# Shaping a nanobody against a MarR family regulator

A tryptophan on a loop marked this site on the target, a MarR family transcriptional regulator, and several other aromatic residues kept it company. Every structure and binding effect described here was computed, with none measured at the bench.

Target sequence: MIVLSKRERETLREISKWSCFYAHWQPKTRAKLEKMNLVANVEPEGKAENYQLTKKGRELLKQLTDAGAYS

Starting nanobody: DVQLVESGGGLVQPGGSLRLSCAASGFTSRILAMSWFRQAPGKEREFIGAINWWDGVTYYADSEKGRFTISRDNSKNTLYLQMNSLRPEDTAVYYCAAWARRSSYSRGDNDYWGQGTLVTVSS

The predicted pose of the binder on its target:
Amino acid sequence: MIVLSKRERETLREISKWSCFYAHWQPKTRAKLEKMNLVANVEPEGKAENYQLTKKGRELLKQLTDAGAYS
Amino acid sequence: DVQLVESGGGLVQPGGSLRLSCAASGFTSRILAMSWFRQAPGKEREFIGAINWWDGVTYYADSEKGRFTISRDNSKNTLYLQMNSLRPEDTAVYYCAAWARRSSYSRGDNDYWGQGTLVTVSS
Repeated sequence: MIVLSKRERETLREISKWSCFYAHWQPKTRAKLEKMNLVANVEPEGKAENYQLTKKGRELLKQLTDAGAYS
Repeated sequence: DVQLVESGGGLVQPGGSLRLSCAASGFTSRILAMSWFRQAPGKEREFIGAINWWDGVTYYADSEKGRFTISRDNSKNTLYLQMNSLRPEDTAVYYCAAWARRSSYSRGDNDYWGQGTLVTVSS
């Protein structure tokens, strides 16, 4: 089970809420989530890096939500 | 030509308020989001917050709690930053940024940046 800091789990949820989430917005925390394969750049051909949850990220978000981590 | 032009910067005393504007023009594709950044001398550029251009939903950096408000006026294609209770550490160049689709046939977005407006908070 992946253990996220408060900032990391809040950022994961925030990224899930947006149709676009750009690299400059939370560069350090987003990079950590990317290393864990929880988010990825979905626009590799674009100049702006736009991040979305991976399948693993969506599954973890559901697990955290079900466990009450965001309440 | 795509342009982002910030205005409203200046010298203000501690505890004061300023409202920054960023006028967007020349976009041939849909703006997706806009945001404010700032850069103090000798520091990295710092994200303040972003707004979804269509629905107006905002997202703020944790460090900017409660003193700054982002809004927009779609009819004027203008982004705003209301800054209250200003402190000397808020002294920085404030930048507007926007993200838009490159074209209707391309996947991917471009980022666009203004030249910045200087805010100095000093007694």

Numbering is sequential along each chain, without an antibody scheme. The tryptophan, target W25, initially lay against binder A33, F47, A50, Y59 and W99. The binder's CDR3 loop met target Y22 and the backbone of target K47 and A48, while binder D62 and R101 formed salt bridges with target R7 and E43, respectively.

All changes were in the binder. Each design was built on and compared with the reference, meaning the best design up to that point.

## 1. A33->L

A33->L was predicted to be severely damaging. This CDR1 alanine had rested against target W25, and with leucine the model found no convincing placement for the binder. There was probably little room beside the indole ring for more than a methyl group. The starting design remained the reference.

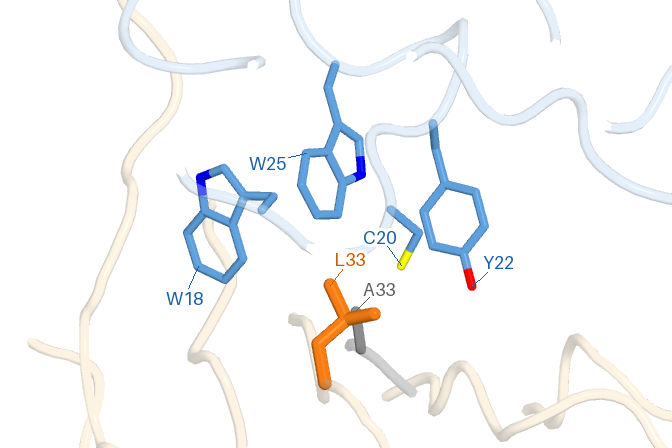
A33->L near target W18, C20, Y22 and W25, with the old side chain gray, the new one orange and target residues blue. In every panel, a dashed line is a polar contact in that particular model; the text counts only contacts that most of the models share.

## 2. D109->L

The calculation favored D109->L, which became the new reference. In CDR3, the aspartate had touched and hydrogen-bonded to target Y22. Leucine lay instead against target E43, A48 and N50, keeping the backbone hydrogen bonds to target K47 and A48.

Elsewhere, binder L32 gained contact with target C20 and binder F37 with target Y22 and W25, while binder Y59 lost its packing against target Q26. Removing a negative charge near target E43 may have helped, as may the added nonpolar surface.

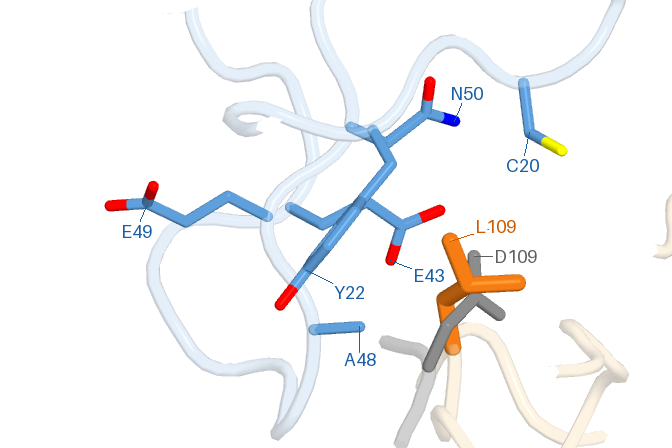
D109->L among target Y22, E43, A48 and N50.

## 3. V57->S + W99->V

Together, V57->S + W99->V were predicted to stabilize the complex, and both were carried forward. Position 57 in CDR2 only grazed target W18 with either side chain. In CDR3, W99 had contacted target Y22 and W25, whereas valine contacted target C20 and Y22.

Binder S35 now lay against target W25 and hydrogen-bonded to it, and binder R102 bonded to the backbone of target E45. Binder A50 and L109 lost contact with target W18 and A48, respectively. Removing the bulky ring may have let the target's tryptophan settle against the serine, but neither change was tested alone.

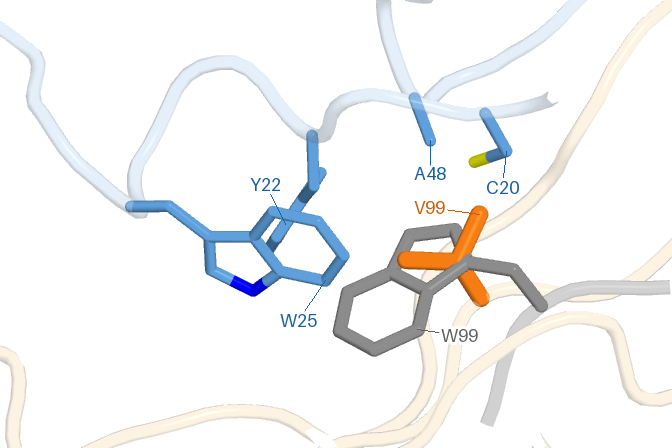
W99->V beside target C20, Y22, W25 and A48.

## 4. V99->I

V99->I was predicted to be tolerated, with no clear gain, so the reference kept valine. Isoleucine met the same target residues, C20 and Y22, although binder W113 lost a hydrogen bond to that tyrosine. The position apparently had room for either branched side chain.

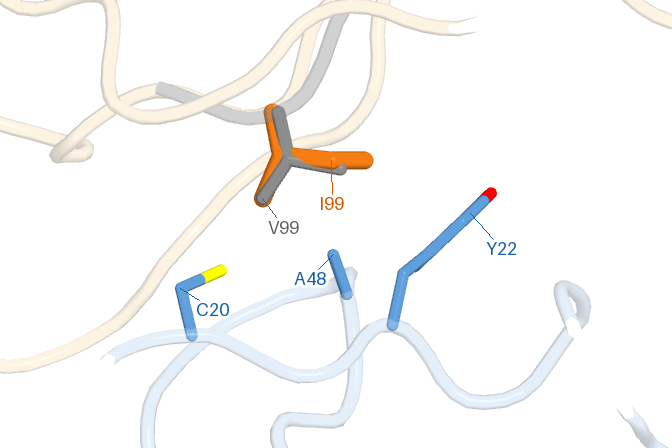
V99->I with target C20, Y22 and A48.

## 5. L109->W

L109->W made the nanobody much less likely to bind, by the model, and was set aside. Tryptophan spread over target C20, A48, E49 and N50, but gave up leucine's contact with target E43 and its backbone bond to target K47. The salt bridge from binder R101 to target E43 also disappeared, suggesting that the large ring pushed CDR3 out of register.

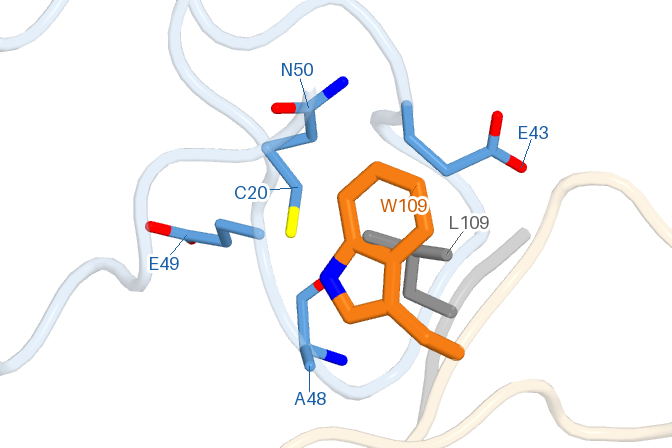
L109->W among target C20, E43, A48, E49 and N50.

## 6. L32->W + N110->Y

The pair L32->W + N110->Y was strongly disfavored by the calculation and was not kept. L32 in CDR1 had leaned on target C20, while N110 in CDR3 had touched target K47 and hydrogen-bonded to its backbone. No reliable complex emerged with the aromatic replacements. Either could have crowded the interface, and their effects could not be separated.

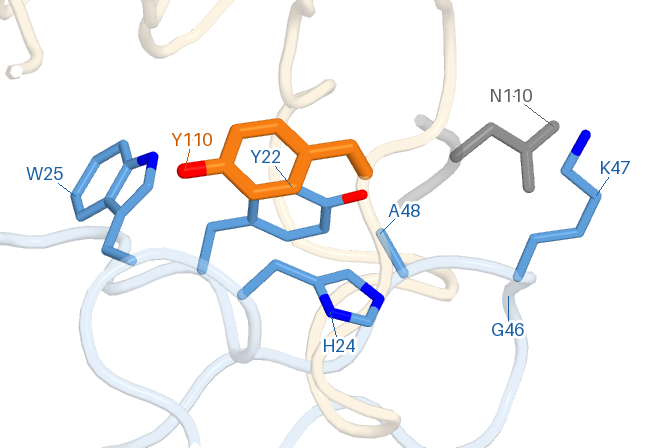
N110->Y, laid onto the earlier design's pose, with target Y22, G46, K47 and A48.

## 7. Y59->F

Predicted binding was about the same after Y59->F, and tyrosine stayed in the reference. Phenylalanine at this CDR2 position still met target E14, W18, F21 and Q26, but lost contact with target W25 and the hydrogen bond to target Q26.

Binder D62 picked up a bond to that glutamine and packed against target R7, perhaps compensating. Meanwhile, binder F37 parted from target W25, and binder N110 lost its bond to target K47. The hydroxyl thus appeared dispensable.

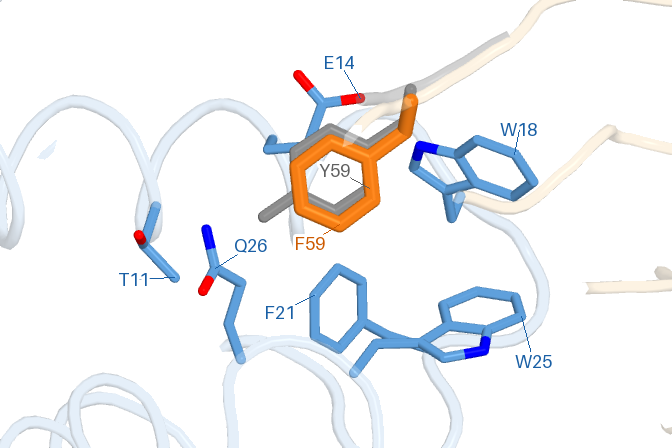
Y59->F among target E14, W18, F21, W25 and Q26.

## 8. Y59->R

Y59->R was predicted to destabilize the complex greatly and was dropped. Tyrosine had lain against target W18, F21 and W25, whereas arginine yielded no dependable binding arrangement. Even with target E14 nearby, a flexible, charged side chain seemed a poor substitute for a ring in this aromatic cluster.

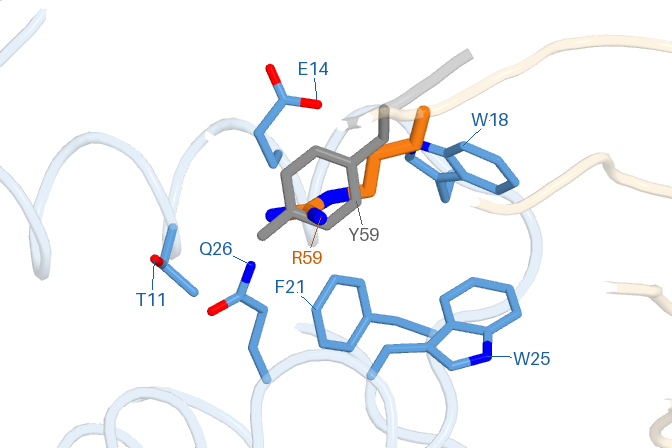
Y59->R with target E14, W18, F21, W25 and Q26.

## 9. N110->T

N110->T was predicted to be advantageous and joined the reference. Asparagine had packed against target K47 and bonded to its backbone, yet threonine only brushed target K47 and A48. The contacts did not explain the gain. One possibility is that a beta-branched residue suited the local shape of CDR3.

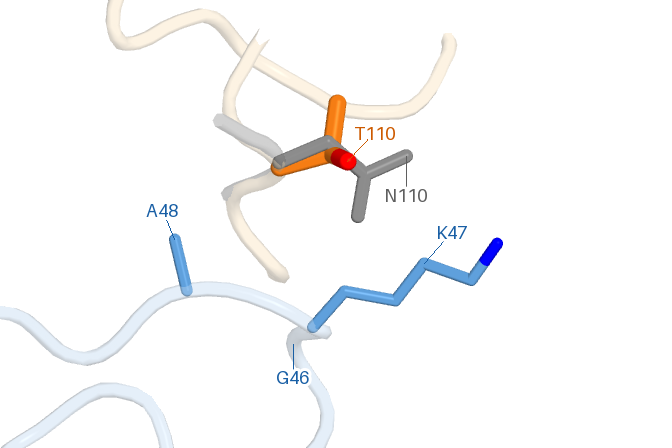
N110->T beside target G46, K47 and A48.

## 10. L32->K

With L32->K, modelled binding became far less likely, so leucine stayed. Lysine still reached target C20, but binder F37 lost contact with target Y22. Placing a charge beside the fairly nonpolar cysteine may have been costly even though that contact survived.

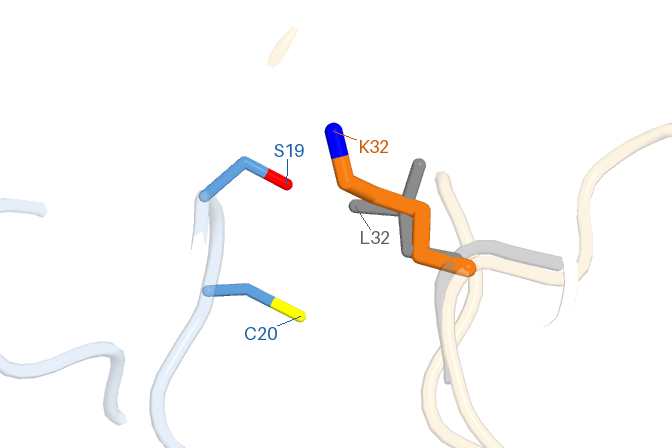
L32->K next to target S19 and C20.

## 11. D111->G

The calculation heavily disfavored D111->G, leaving the reference unchanged. This CDR3 aspartate had hydrogen-bonded to target Y22 and rested against both it and target A48, whereas glycine scarcely reached either. Binder S35 also lost its hold on target W25, and binder F37 its contact with target Y22. A missing side chain and a looser backbone could both have contributed.

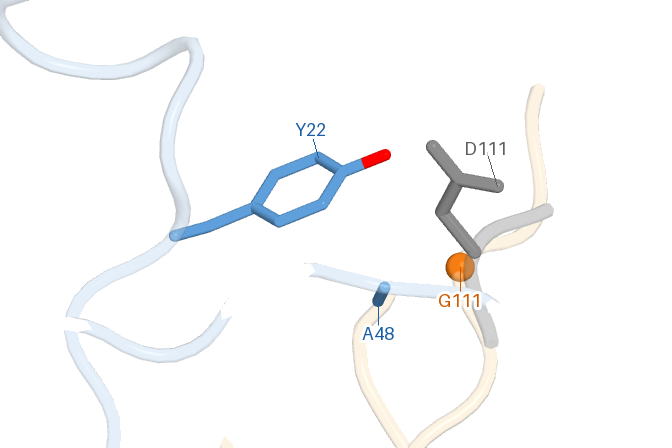
D111->G beside target Y22 and A48.

## 12. R101->H

R101->H was predicted to be highly damaging and was discarded. The CDR3 arginine had formed a salt bridge with target E43, while histidine made no lasting contact with the target. Binder F37 also separated from target Y22. Shorter and mostly uncharged, histidine presumably could not replace the ion pair.

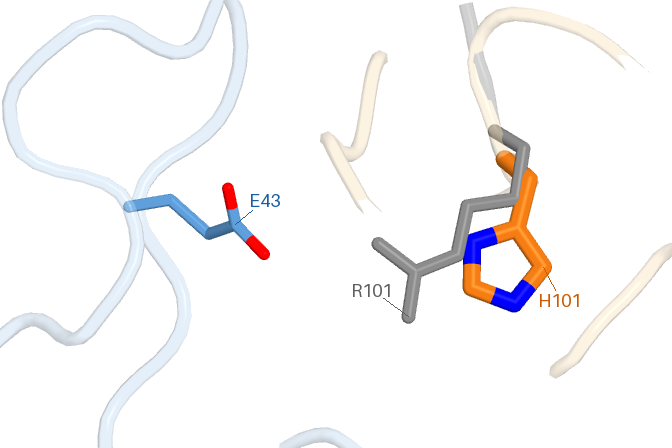
R101->H with target E43.

## 13. D111->E

D111->E sharply destabilized the predicted complex, so aspartate was retained. Glutamate kept the hydrogen bond and packing with target Y22, but no longer met target A48, and binder W113 lost its packing against that tyrosine. With the charge unchanged, the extra methylene probably disturbed a close fit.

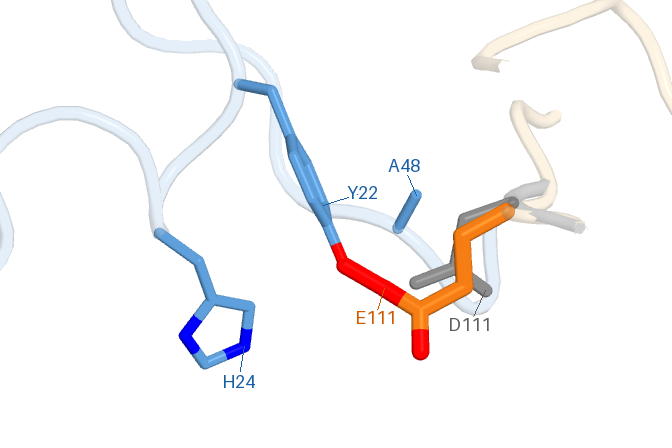
D111->E near target Y22, H24 and A48.

## 14. D111->Y

By the model, the D111->Y design was much less likely to bind, and it was not kept. Tyrosine preserved contact with target Y22 and A48 but lacked aspartate's hydrogen bond, and target W25 lost its contacts with binder S35 and F37. Taken with glycine and glutamate, this suggested that the position needed both a hydrogen-bonding group and a short reach.

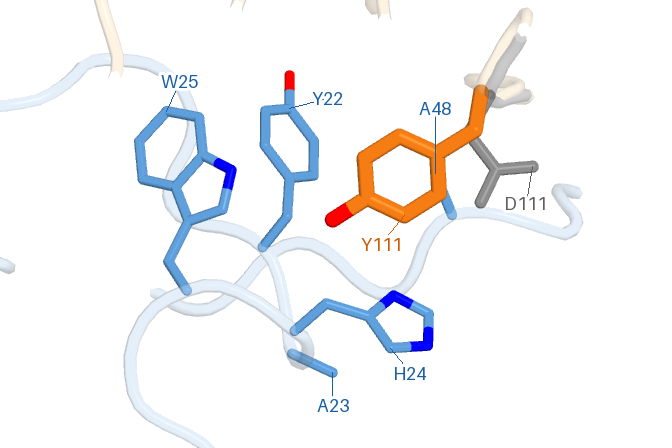
D111->Y among target Y22, H24, W25 and A48.

## 15. S35->D + R107->Y

S35->D + R107->Y was predicted to be very damaging, and neither change was adopted. Aspartate kept serine's hydrogen bond and packing with target W25, and position 107 in CDR3 only skimmed target E43 before and after. However, binder F37 lost contact with target W25, as did binder V99 with target C20. Burying a carboxylate or removing a positive charge near the target's glutamate could each have been responsible.

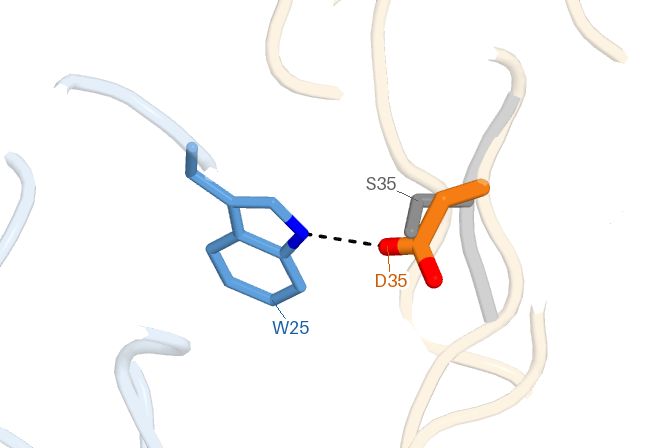
S35->D beside target W25.

## 16. L32->N

L32->N was strongly disfavored by the calculation, and the reference stood. Asparagine still touched target C20, but binder S35 came away from target W25 and binder F37 from target Y22. Since lysine had also fared badly, the common problem was plausibly the loss of leucine's hydrophobic surface rather than charge alone.

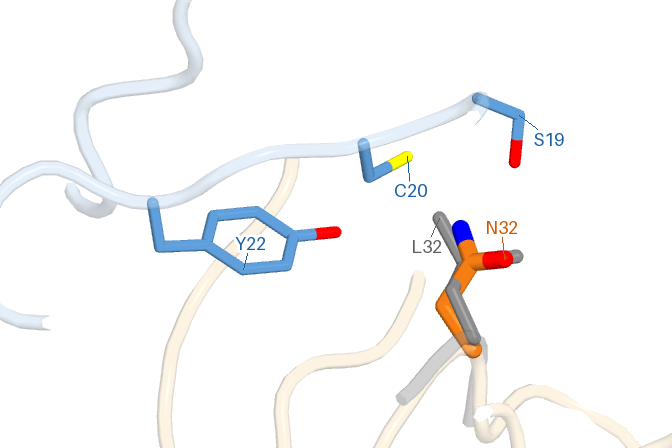
L32->N near target S19, C20 and Y22.

## 17. A50->Y

A50->Y was predicted to destabilize the complex severely, so alanine remained. Its methyl group in CDR2 had sat against target W25, and with tyrosine the binder could not be placed with confidence. As at binder position 33, a larger side chain probably took space that the indole needed.

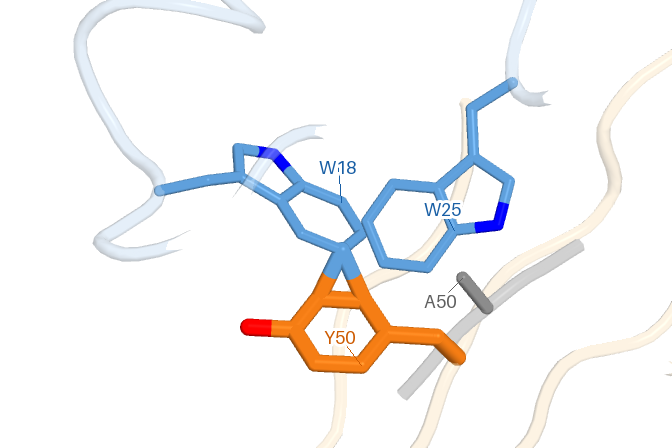
A50->Y beside target W18 and W25.

## 18. S35->Y + S57->K

The model made binding far less likely with S35->Y + S57->K, and the pair was dropped. S35 had hydrogen-bonded to target W25, while S57 had hardly touched target W18. The new design had no well-defined complex. Crowding of target W25 by tyrosine was a natural suspect, though the lysine could not be excluded.

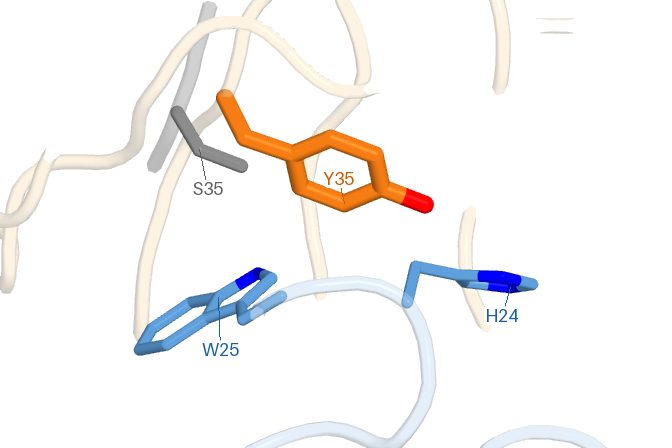
S35->Y with target H24 and W25.

## 19. S57->G + D111->W

S57->G + D111->W was predicted to be seriously damaging and was not carried forward. S57 had made only glancing contact with target W18, whereas D111 had hydrogen-bonded to target Y22. No credible placement survived the changes. Trouble from losing the aspartate would fit the other designs at that position, but glycine might also have loosened CDR2.

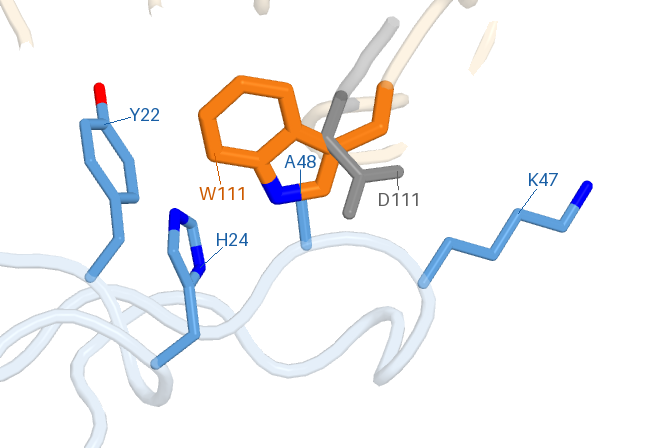
D111->W among target Y22, H24, K47 and A48.

## The best design and what this target wants

Design 9 was the best overall, carrying V57->S + W99->V + D109->L + N110->T. It was predicted to be far more likely to bind than the start, with a confidently modelled interface.

Final sequence: DVQLVESGGGLVQPGGSLRLSCAASGFTSRILAMSWFRQAPGKEREFIGAINWWDGSTYYADSEKGRFTISRDNSKNTLYLQMNSLRPEDTAVYYCAAVARRSSYSRGLTDYWGQGTLVTVSS

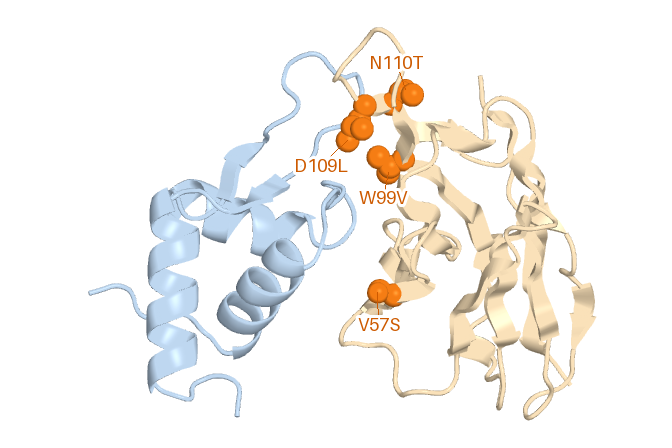
The whole final complex, with the target pale blue, the binder pale orange and side chains that differ from the start as orange spheres.

The predictions favored a binder that left room for target W25, surrounding it with small side chains at binder A33, S35 and A50 and the framework rings of F37 and F47. Binder position 59 suited an aromatic ring, tyrosine or phenylalanine, against target W18 and F21. Around target C20 and Y22, the preferred binder had leucine at 32, valine or isoleucine at 99, and specifically aspartate at 111, with W113 alongside.

Along the target loop from E43 to N50, the calculation favored binder R101 for its salt bridge, leucine at 109 with its backbone bonds intact, and threonine at 110. It disfavored bulk beside target W25 and, in the binder, tryptophan at 109, polar residues at 32, arginine at 59, histidine at 101 and every replacement tried for D111, even glutamate.